The target was the dual specificity tyrosine-phosphorylation-regulated kinase 2-like protein of lampreys (Petromyzontidae).

Target sequence, possibly a single domain: MAKELQGRASDERYGVIRVLDTFQFRGHNCLVVELLKRSLKDVVRKGSAGRIYPRRLREYTGAILDFLLYAKGRGVVHADIKPDNILLTADGKVRVNDFGCSFYLKYKTQTVGGTLPYMAPELLLGYRVTCAVDMWALGCTVAELATGKVLFNSQTYKDHLHRCIEMGSETPDDA

Starting nanobody, numbered sequentially along the chain: DVQLVESGGGLVQPGGSLRLSCAASESLFYFPRMAWYRQGPGEQRELVAVIINDEITDYADSVKGRFTISRDNAKNMVYLLMSNLRPEDTAVYYCNRNPDAPWGQGTQVTVSS

Backbone model:
């Protein structure tokens, strides 16, 4: 999956985990990949600040958006955007991980699913899922990284849907 | 729109079991939420069971512990295993993603001694 998203353009720019080389060493097939350090979930949970401050958060958000734009152009829905799946390289660059739920919109035989606290309301209502579910999950992720707390810490899908609808009813026109 | 064909209904004795099937005309990849509904004689259609992806399920109180929803994504199938059937489970059963989407023909389940 990760190699399928790698193109002729700089894959580092778009946050896809890079396979740098392959070779044989002492009779073994070896794969060289870029060094990954920790997830953004780990940064928040294990860091002394308990959250990510605005300047750094803006940098990470921008990198995830570049990934999502690139993936959308290739017809890929990630479907499990969350802090656990956003990794950092040794030099602090963002990489998106866990393509187990990633599917091309047209060609996959599994459903678009994900993790309940990050699920979009249209998914829970039974409407057709699009790449927009990744944008919803990104919003939930950014809120969590900014505050250190899961935005919709829901226990059931009904509770989650209720919370999502309640948030939407507080539009600027209503405020 | 996805076309849905329900099957597996029939006549069964109280306490019996049936497995309903729902075959989709195309991939259900974009529809992680699928559900079973039923409509008894002279009644409104009611939600019976919901499945979201492969893991999240929910049931109407009247069928909890007796019915199990499942899906086989490779085959584009949704199932409803019905156990310990009662006369009040008599209805036409439908699968659908939500009430706003087109309905199939349904499959008749009749529980009668």
């Amino acid at each position: 999956m990760a190699k399928e998203l790698q193109g002729r353009a700089s894959d580092e720019r778009y946050g896809v985990i890079r396979v740098l080389d392959t070779f044989q060493f002492r009779g073994h097939n070896c794969l060289v990949v870029e060094l990954l350090k920790r997830s953004l979930k780990d940064v928040v949970r294990k860091g002394s600040a308990g959250r990510i401050y605005p300047r750094r958060l803006r940098e990470y958000t921008g990198a995830i958006l570049d990934f999502l734009l690139y993936a959308k152009g290739r017809g890929v829905v990630h479907a499990d955007i969350k802090p656990d799946n956003i990794l950092l390289t040794a030099d602090g660059k963002v990489r998106v991980n866990d393509f187990g739920c990633s599917f091309y919109l047209k060609y996959k035989t599994q459903t678009v699913g994900g993790t309940l606290p990050y699920m979009a309301p249209e998914l829970l209502l039974g409407y057709r899922v699009t790449c927009a579910v990744d944008m919803w999950a990104l919003g939930c992720t950014v809120a969590e990284l900014a505050t250190g707390k899961v935005l919709f810490n829901s226990q059931t899908y009904k509770d989650h849907l209720h919370r999502c609808i309640e948030m939407g009813s507080e539009t600027p026109d209503d405020a | 729109d996805v076309q849905l064909v329900e099957s597996g209904g029939g006549l069964v004795q109280p306490g019996g079991s049936l497995r309903l099937s729902c075959a989709a005309s195309e991939s259900l990849f974009y529809f992680p939420r699928m559900a079973w509904y039923r409509q008894g004689p002279g009644e409104q259609r009611e939600l019976v069971a919901v499945i979201i992806n492969d893991e999240i399920t929910d049931y109407a109180d009247s069928v909890k512990g007796r019915f199990t929803i499942s899906r086989d994504n490779a085959k584009n199938m949704v199932y409803l295993l019905m156990s310990n059937l009662r006369p009040e489970d008599t209805a036409v059963y439908y699968c659908n993603r939500n009430p706003d989407a087109p309905w199939g023909q349904g499959t008749q389940v009749t529980v009668s001694s």

Every structure and binding outcome described here was computed, not measured.

## Trial 1

F29L/Y30N: predicted binding deteriorated sharply versus the template, the best design so far and here the starting nanobody. In CDR1, F29 had rested against target Q110, T111 and V112, and Y30 against target R128. Their backbones had hydrogen-bonded to target V112 and V129, respectively. The variant could not be placed reliably, so its contacts were unknown.

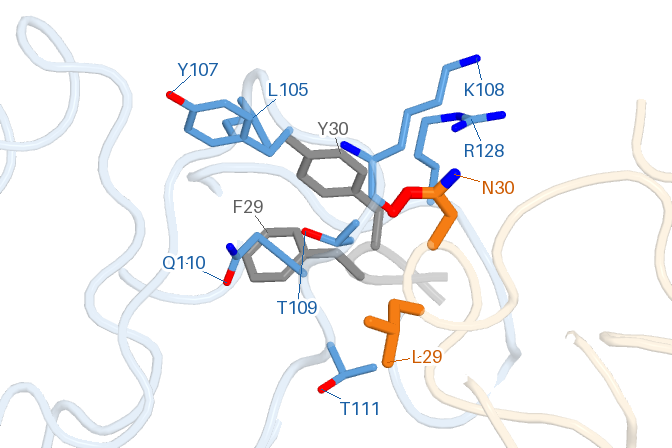
F29L/Y30N near target K108, Q110, T111 and R128, with old side chains gray, new ones orange and target residues blue. The close-ups each come from a single predicted structure, whose polar contacts are dashed; only those that persist from model to model count as bonds in the text.

## Trial 2

F29I/P32Y/D58E was predicted to bind more weakly than the template. I29 lay against target K108, T109 and V112, without the backbone bond to V112. Y32 kept the proline's contacts with target V112, L123 and V129, reached M119 and hydrogen-bonded to the G113 backbone. In CDR2, E58 still touched target Y157 but lacked the salt bridge D58 had made to K158.

Elsewhere, binder E26 gained a salt bridge to target R128, while binder I56 and D100 lost contact with target Y157 and Y127, respectively. The losses may have outweighed the gains.

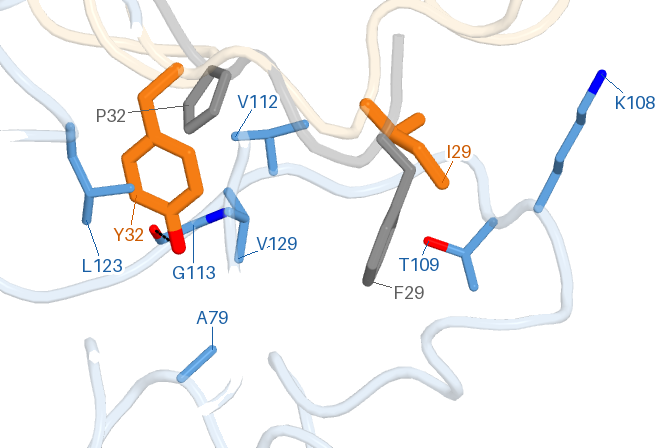
F29I/P32Y beside target K108, T109, V112, G113 and L123.

## Trial 3

Under F29W/Y30F/D58V, predicted affinity fell steeply, and no dependable binding mode emerged. The changes enlarged the ring that had faced target Q110 to V112, removed the hydroxyl from binder Y30 and took away the charge that had paired with target K158. Any of these could have contributed.

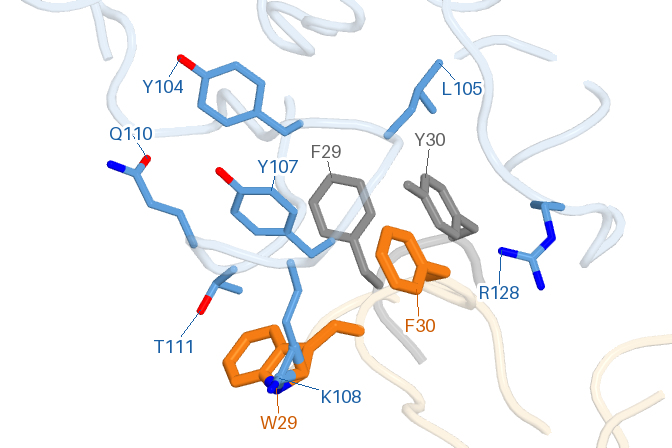
F29W/Y30F near target L105, K108, Q110 and R128.

## Trial 4

F29Y/D58E/N98G was likely very detrimental to binding relative to the template. In CDR3, N98 had hydrogen-bonded to the backbone of target L125 and G126. Glycine offers no side chain for such bonds and can loosen a loop. However, the side chains facing target V112 and K158 had also grown, and the model was too uncertain to separate these effects.

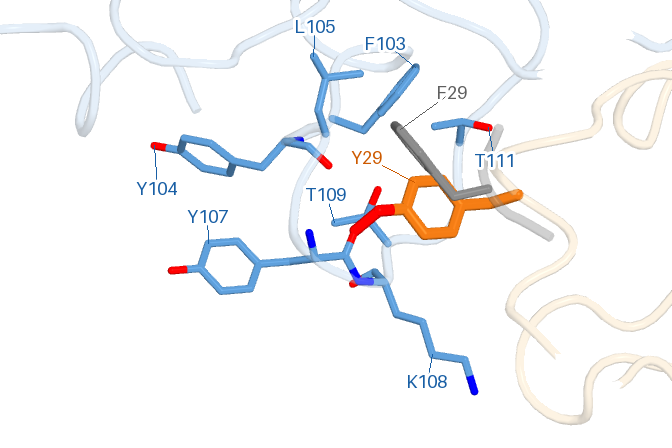
F29Y near target Y107, K108, T109 and T111.

## Trial 5

With F29A/P32I/T57V, predicted affinity improved, and the variant became the template. The nanobody shifted on the target. A29 sat against target K108, T109 and Q110, giving up the backbone bond to V112. I32 met the hydrophobic target residues V112 and L123 but left V129. In CDR2, V57 only grazed target Y157 and K158, where threonine had made no lasting contact.

Binder Y30 gained packing against target K108 and V129, and binder E26 formed a salt bridge with target R128. Binder R33 lost its bond to the target L124 backbone, and binder I56 and D58 left target Y157. The small alanine may have let CDR1 settle differently, although no change was tested alone.

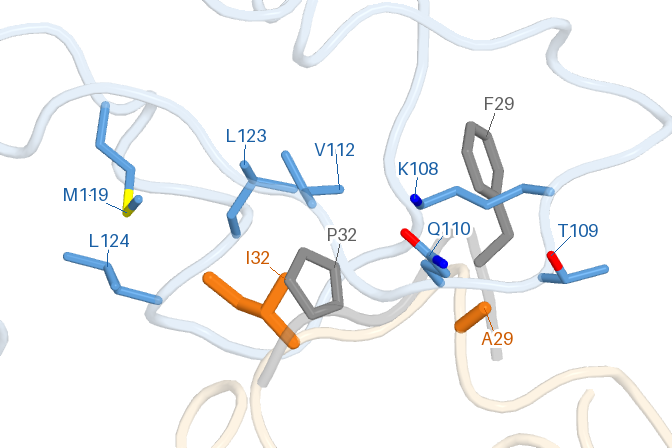
F29A/P32I beside target K108, T109, Q110, V112 and L123.

## Trial 6

Y30P/I32L: modelled binding deteriorated greatly versus the template, with no credible placement. Y30 had packed against target L105, K108, R128 and V129 and hydrogen-bonded to the backbones of L105 and V129. Proline lacks both the aromatic ring and a backbone NH, so it probably could not fill that role. L32 also altered the shape facing target V112 and L123.

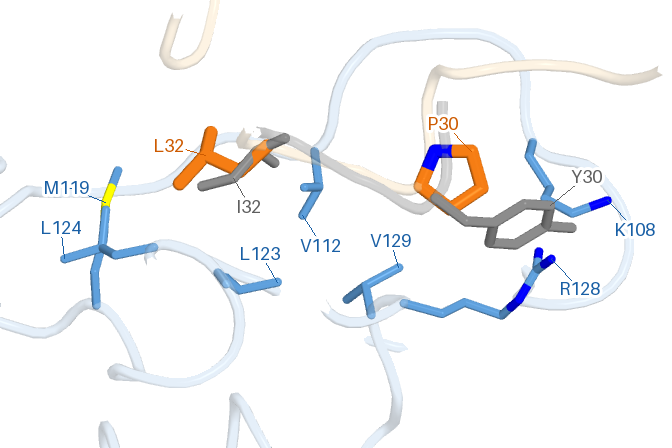
Y30P/I32L near target K108, V112, L123, R128 and V129.

## Trial 7

Against the template, F31I/I52L/V57A was predicted to be much weaker. F31 in CDR1 had lain against target Y127 and R128, and I52 in CDR2 against target L124 and Y157, whereas V57 had been marginal. The variant's position was unresolved. All three replacements were nonpolar, which suggested that shape mattered as well as hydrophobicity.

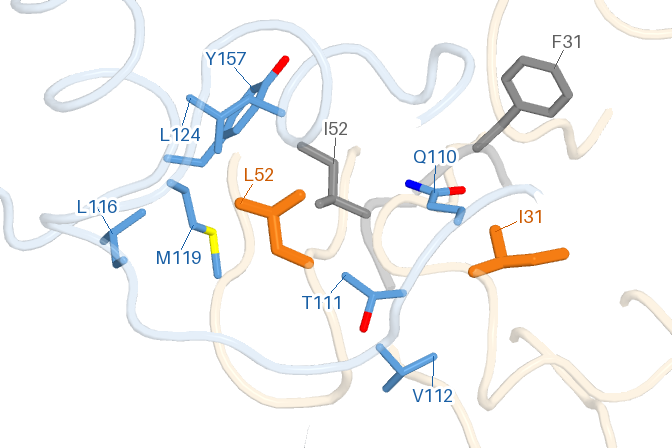
F31I/I52L near target V112, M119, L124 and Y157.

## Trial 8

Under I32R/N98D, expected affinity dropped a long way, and no trustworthy complex was obtained. Arginine introduced a charge where isoleucine had met target V112 and L123, and burying a charge is usually costly. Aspartate removed the amide donor of N98, which had bonded to the backbone of target L125 and G126. Either mismatch was a plausible cause.

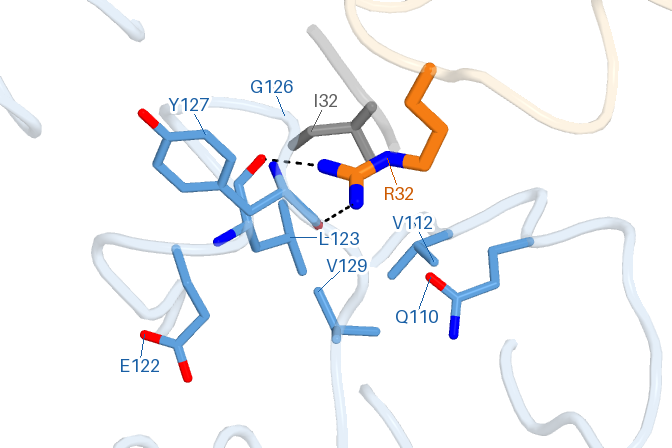
I32R near target V112, E122, L123 and V129.

## Trial 9

F31W/R97T was likely to harm binding severely compared with the template. Locally, little changed: W31 still lay against target Y127 and R128, and T97 in CDR3 kept the hydrogen bond to the target G126 backbone. Binder N98 even gained packing against target G126 and Y127.

Along CDR1, however, A29 lost target K108 and Q110, and Y30 lost K108. The larger ring may have displaced that loop, though R97T could also have been responsible.

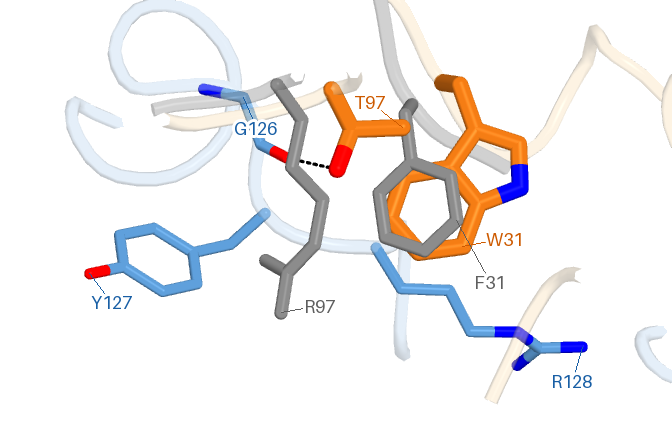
F31W/R97T beside target G126, Y127 and R128.

## Trial 10

Predicted affinity for N53I/E55S was badly compromised, and the variant had no well-defined position. In CDR2, N53 had hydrogen-bonded to target T111, Y157 and the V112 backbone, while E55 had rested against Y157. An isoleucine side chain cannot make hydrogen bonds, and serine has less reach than glutamate, so both changes may have weakened this loop's hold.

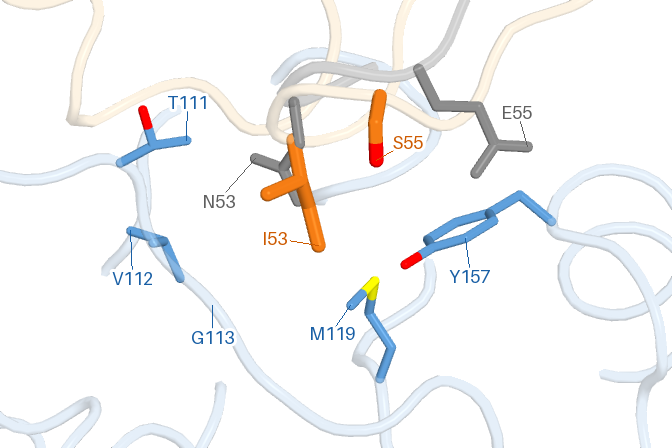
N53I/E55S near target T111, V112, G113 and Y157.

## Trial 11

I32T/R97K: computed binding deteriorated markedly versus the template. The smaller, more polar T32 kept target L123 but lost V112. K97 touched target G126 without making the arginine's hydrogen bond to its backbone. Keeping the positive charge had not preserved that bond, and either loss might explain the decline.

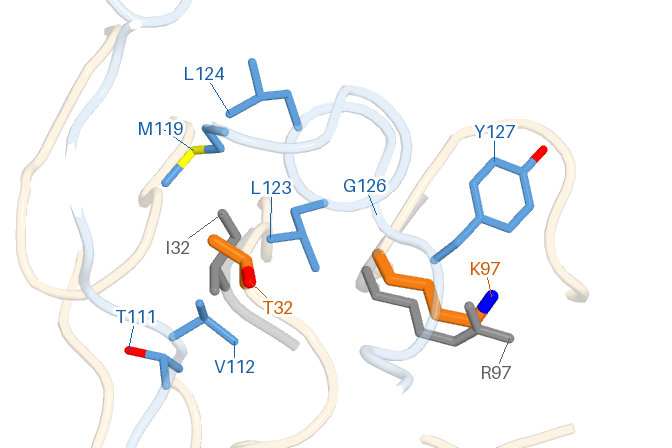
I32T/R97K beside target V112, L123 and G126.

## Trial 12

A29V/Y30D was predicted to be far weaker than the template and yielded no reliable complex. Valine added branched bulk where alanine had sat against target K108 to Q110. Aspartate removed the ring that had packed among target L105, K108, R128 and V129. Its negative charge might have seemed suited to the two basic residues, but in this pairing it apparently could not compensate.

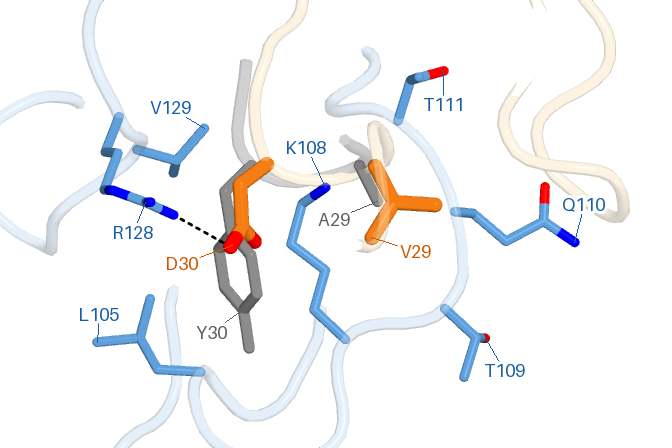
A29V/Y30D near target L105, K108, Q110, R128 and V129.

## Trial 13

Under I32M/R97H, predicted affinity moved upward, and both changes were carried into the template. M32 kept target V112 and L123 and also reached M119 and Y157. H97 preserved the hydrogen bond to the target G126 backbone. Two other bonds disappeared, from binder N53 to target Y157 and from binder N98 to the G126 backbone.

Methionine is long, flexible and unbranched, and it plausibly fitted this hydrophobic patch more fully. Histidine's share of the gain was not isolated.

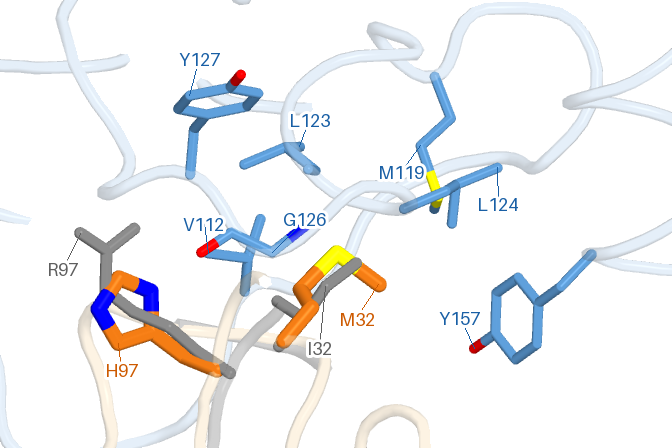
I32M/R97H beside target V112, M119, L123, G126 and Y157.

## Trial 14

E26Y/N53K was likely highly detrimental to binding relative to the template, and its placement was uncertain. Tyrosine removed the CDR1 charge that had paired with target R128. Lysine put a long, charged side chain where the compact N53 had bonded to the target V112 backbone. Two separate polar anchors were thus probably disturbed together.

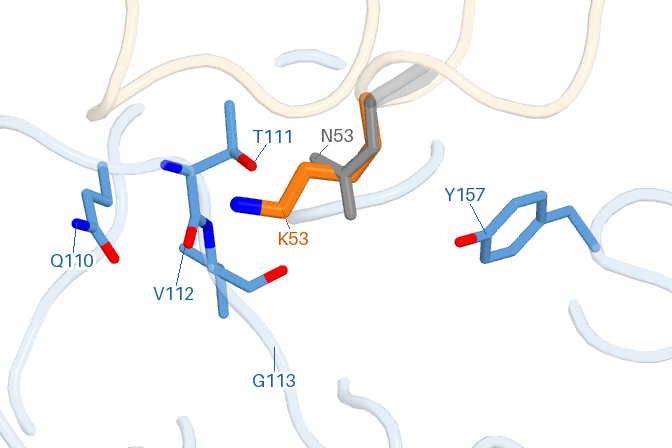
N53K near target T111, V112 and Y157, with the variant laid onto the earlier design's pose.

## Trial 15

For Y30W/R33I/N98W, modelled affinity was heavily compromised, with no convincing binding mode. Y30 had hydrogen-bonded to the backbones of target L105, K106 and V129. R33 in CDR1 had lain along target L124 to G126, and N98 had bonded to the target L125 backbone and touched Y127. Bulkier or less polar replacements may have suited this exposed backbone poorly.

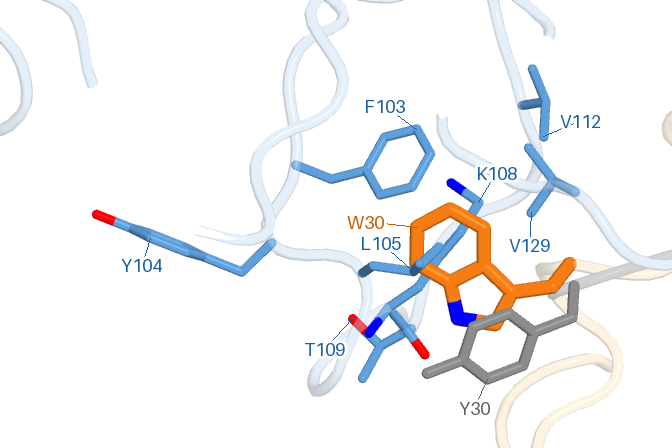
Y30W near target L105, K108 and V129, with the variant laid onto the earlier design's pose.

## Trial 16

M32I/I52L: predicted binding deteriorated substantially versus the template. I32 touched target V112, M119 and L123, as methionine had, but exchanged Y157 for L124. L52 kept the isoleucine's contacts with target L124 and Y157. These modest differences did not explain so large a fall.

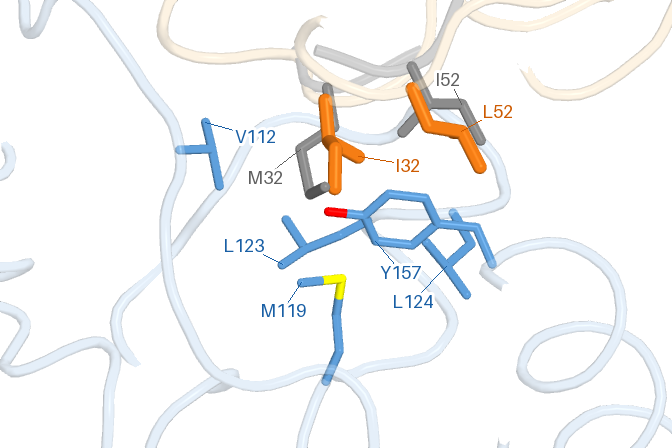
M32I/I52L beside target V112, M119, L123, L124 and Y157.

## What the target wants from a binder

The best design came from trial 13 and differed from the start by F29A/P32M/T57V/R97H. Its interface was modelled with confidence, and its predicted binding was far better than that of the starting nanobody.

Final sequence: DVQLVESGGGLVQPGGSLRLSCAASESLAYFMRMAWYRQGPGEQRELVAVIINDEIVDYADSVKGRFTISRDNAKNMVYLLMSNLRPEDTAVYYCNHNPDAPWGQGTQVTVSS

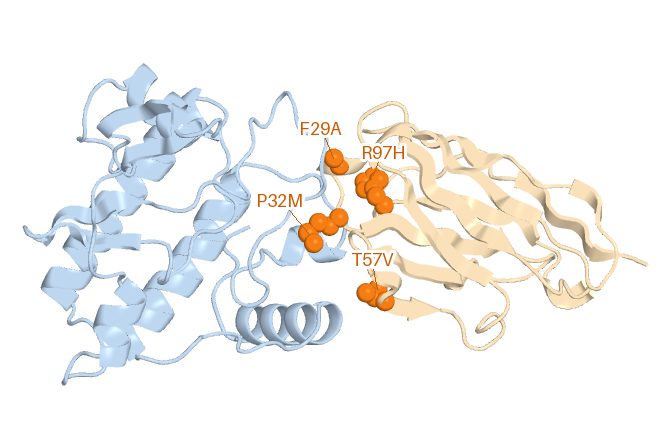
The whole final complex, with the target pale blue, the binder pale orange and side chains that differ from the start as orange spheres.

The predictions favored an interface carried largely by CDR1: a small residue at 29 against target K108 to Q110, tyrosine at 30 among target L105, K108, R128 and V129, and phenylalanine at 31 against target Y127 and R128. At 32 they favored a flexible hydrophobic side chain, methionine, spanning target V112, M119, L123 and Y157. Binder I52 and R33 added packing around target L124.

The favored polar contacts were binder E26 pairing with target R128, and binder S27, N53, H97 and N98 bonding to the backbones of target K108, V112, G126 and L125, respectively.

The predictions argued against replacing Y30, putting charged or small polar residues at 32, removing the asparagines at 53 and 98, or assuming that swaps such as I52L are harmless. Because every trial combined changes, these preferences remained inferences about individual positions.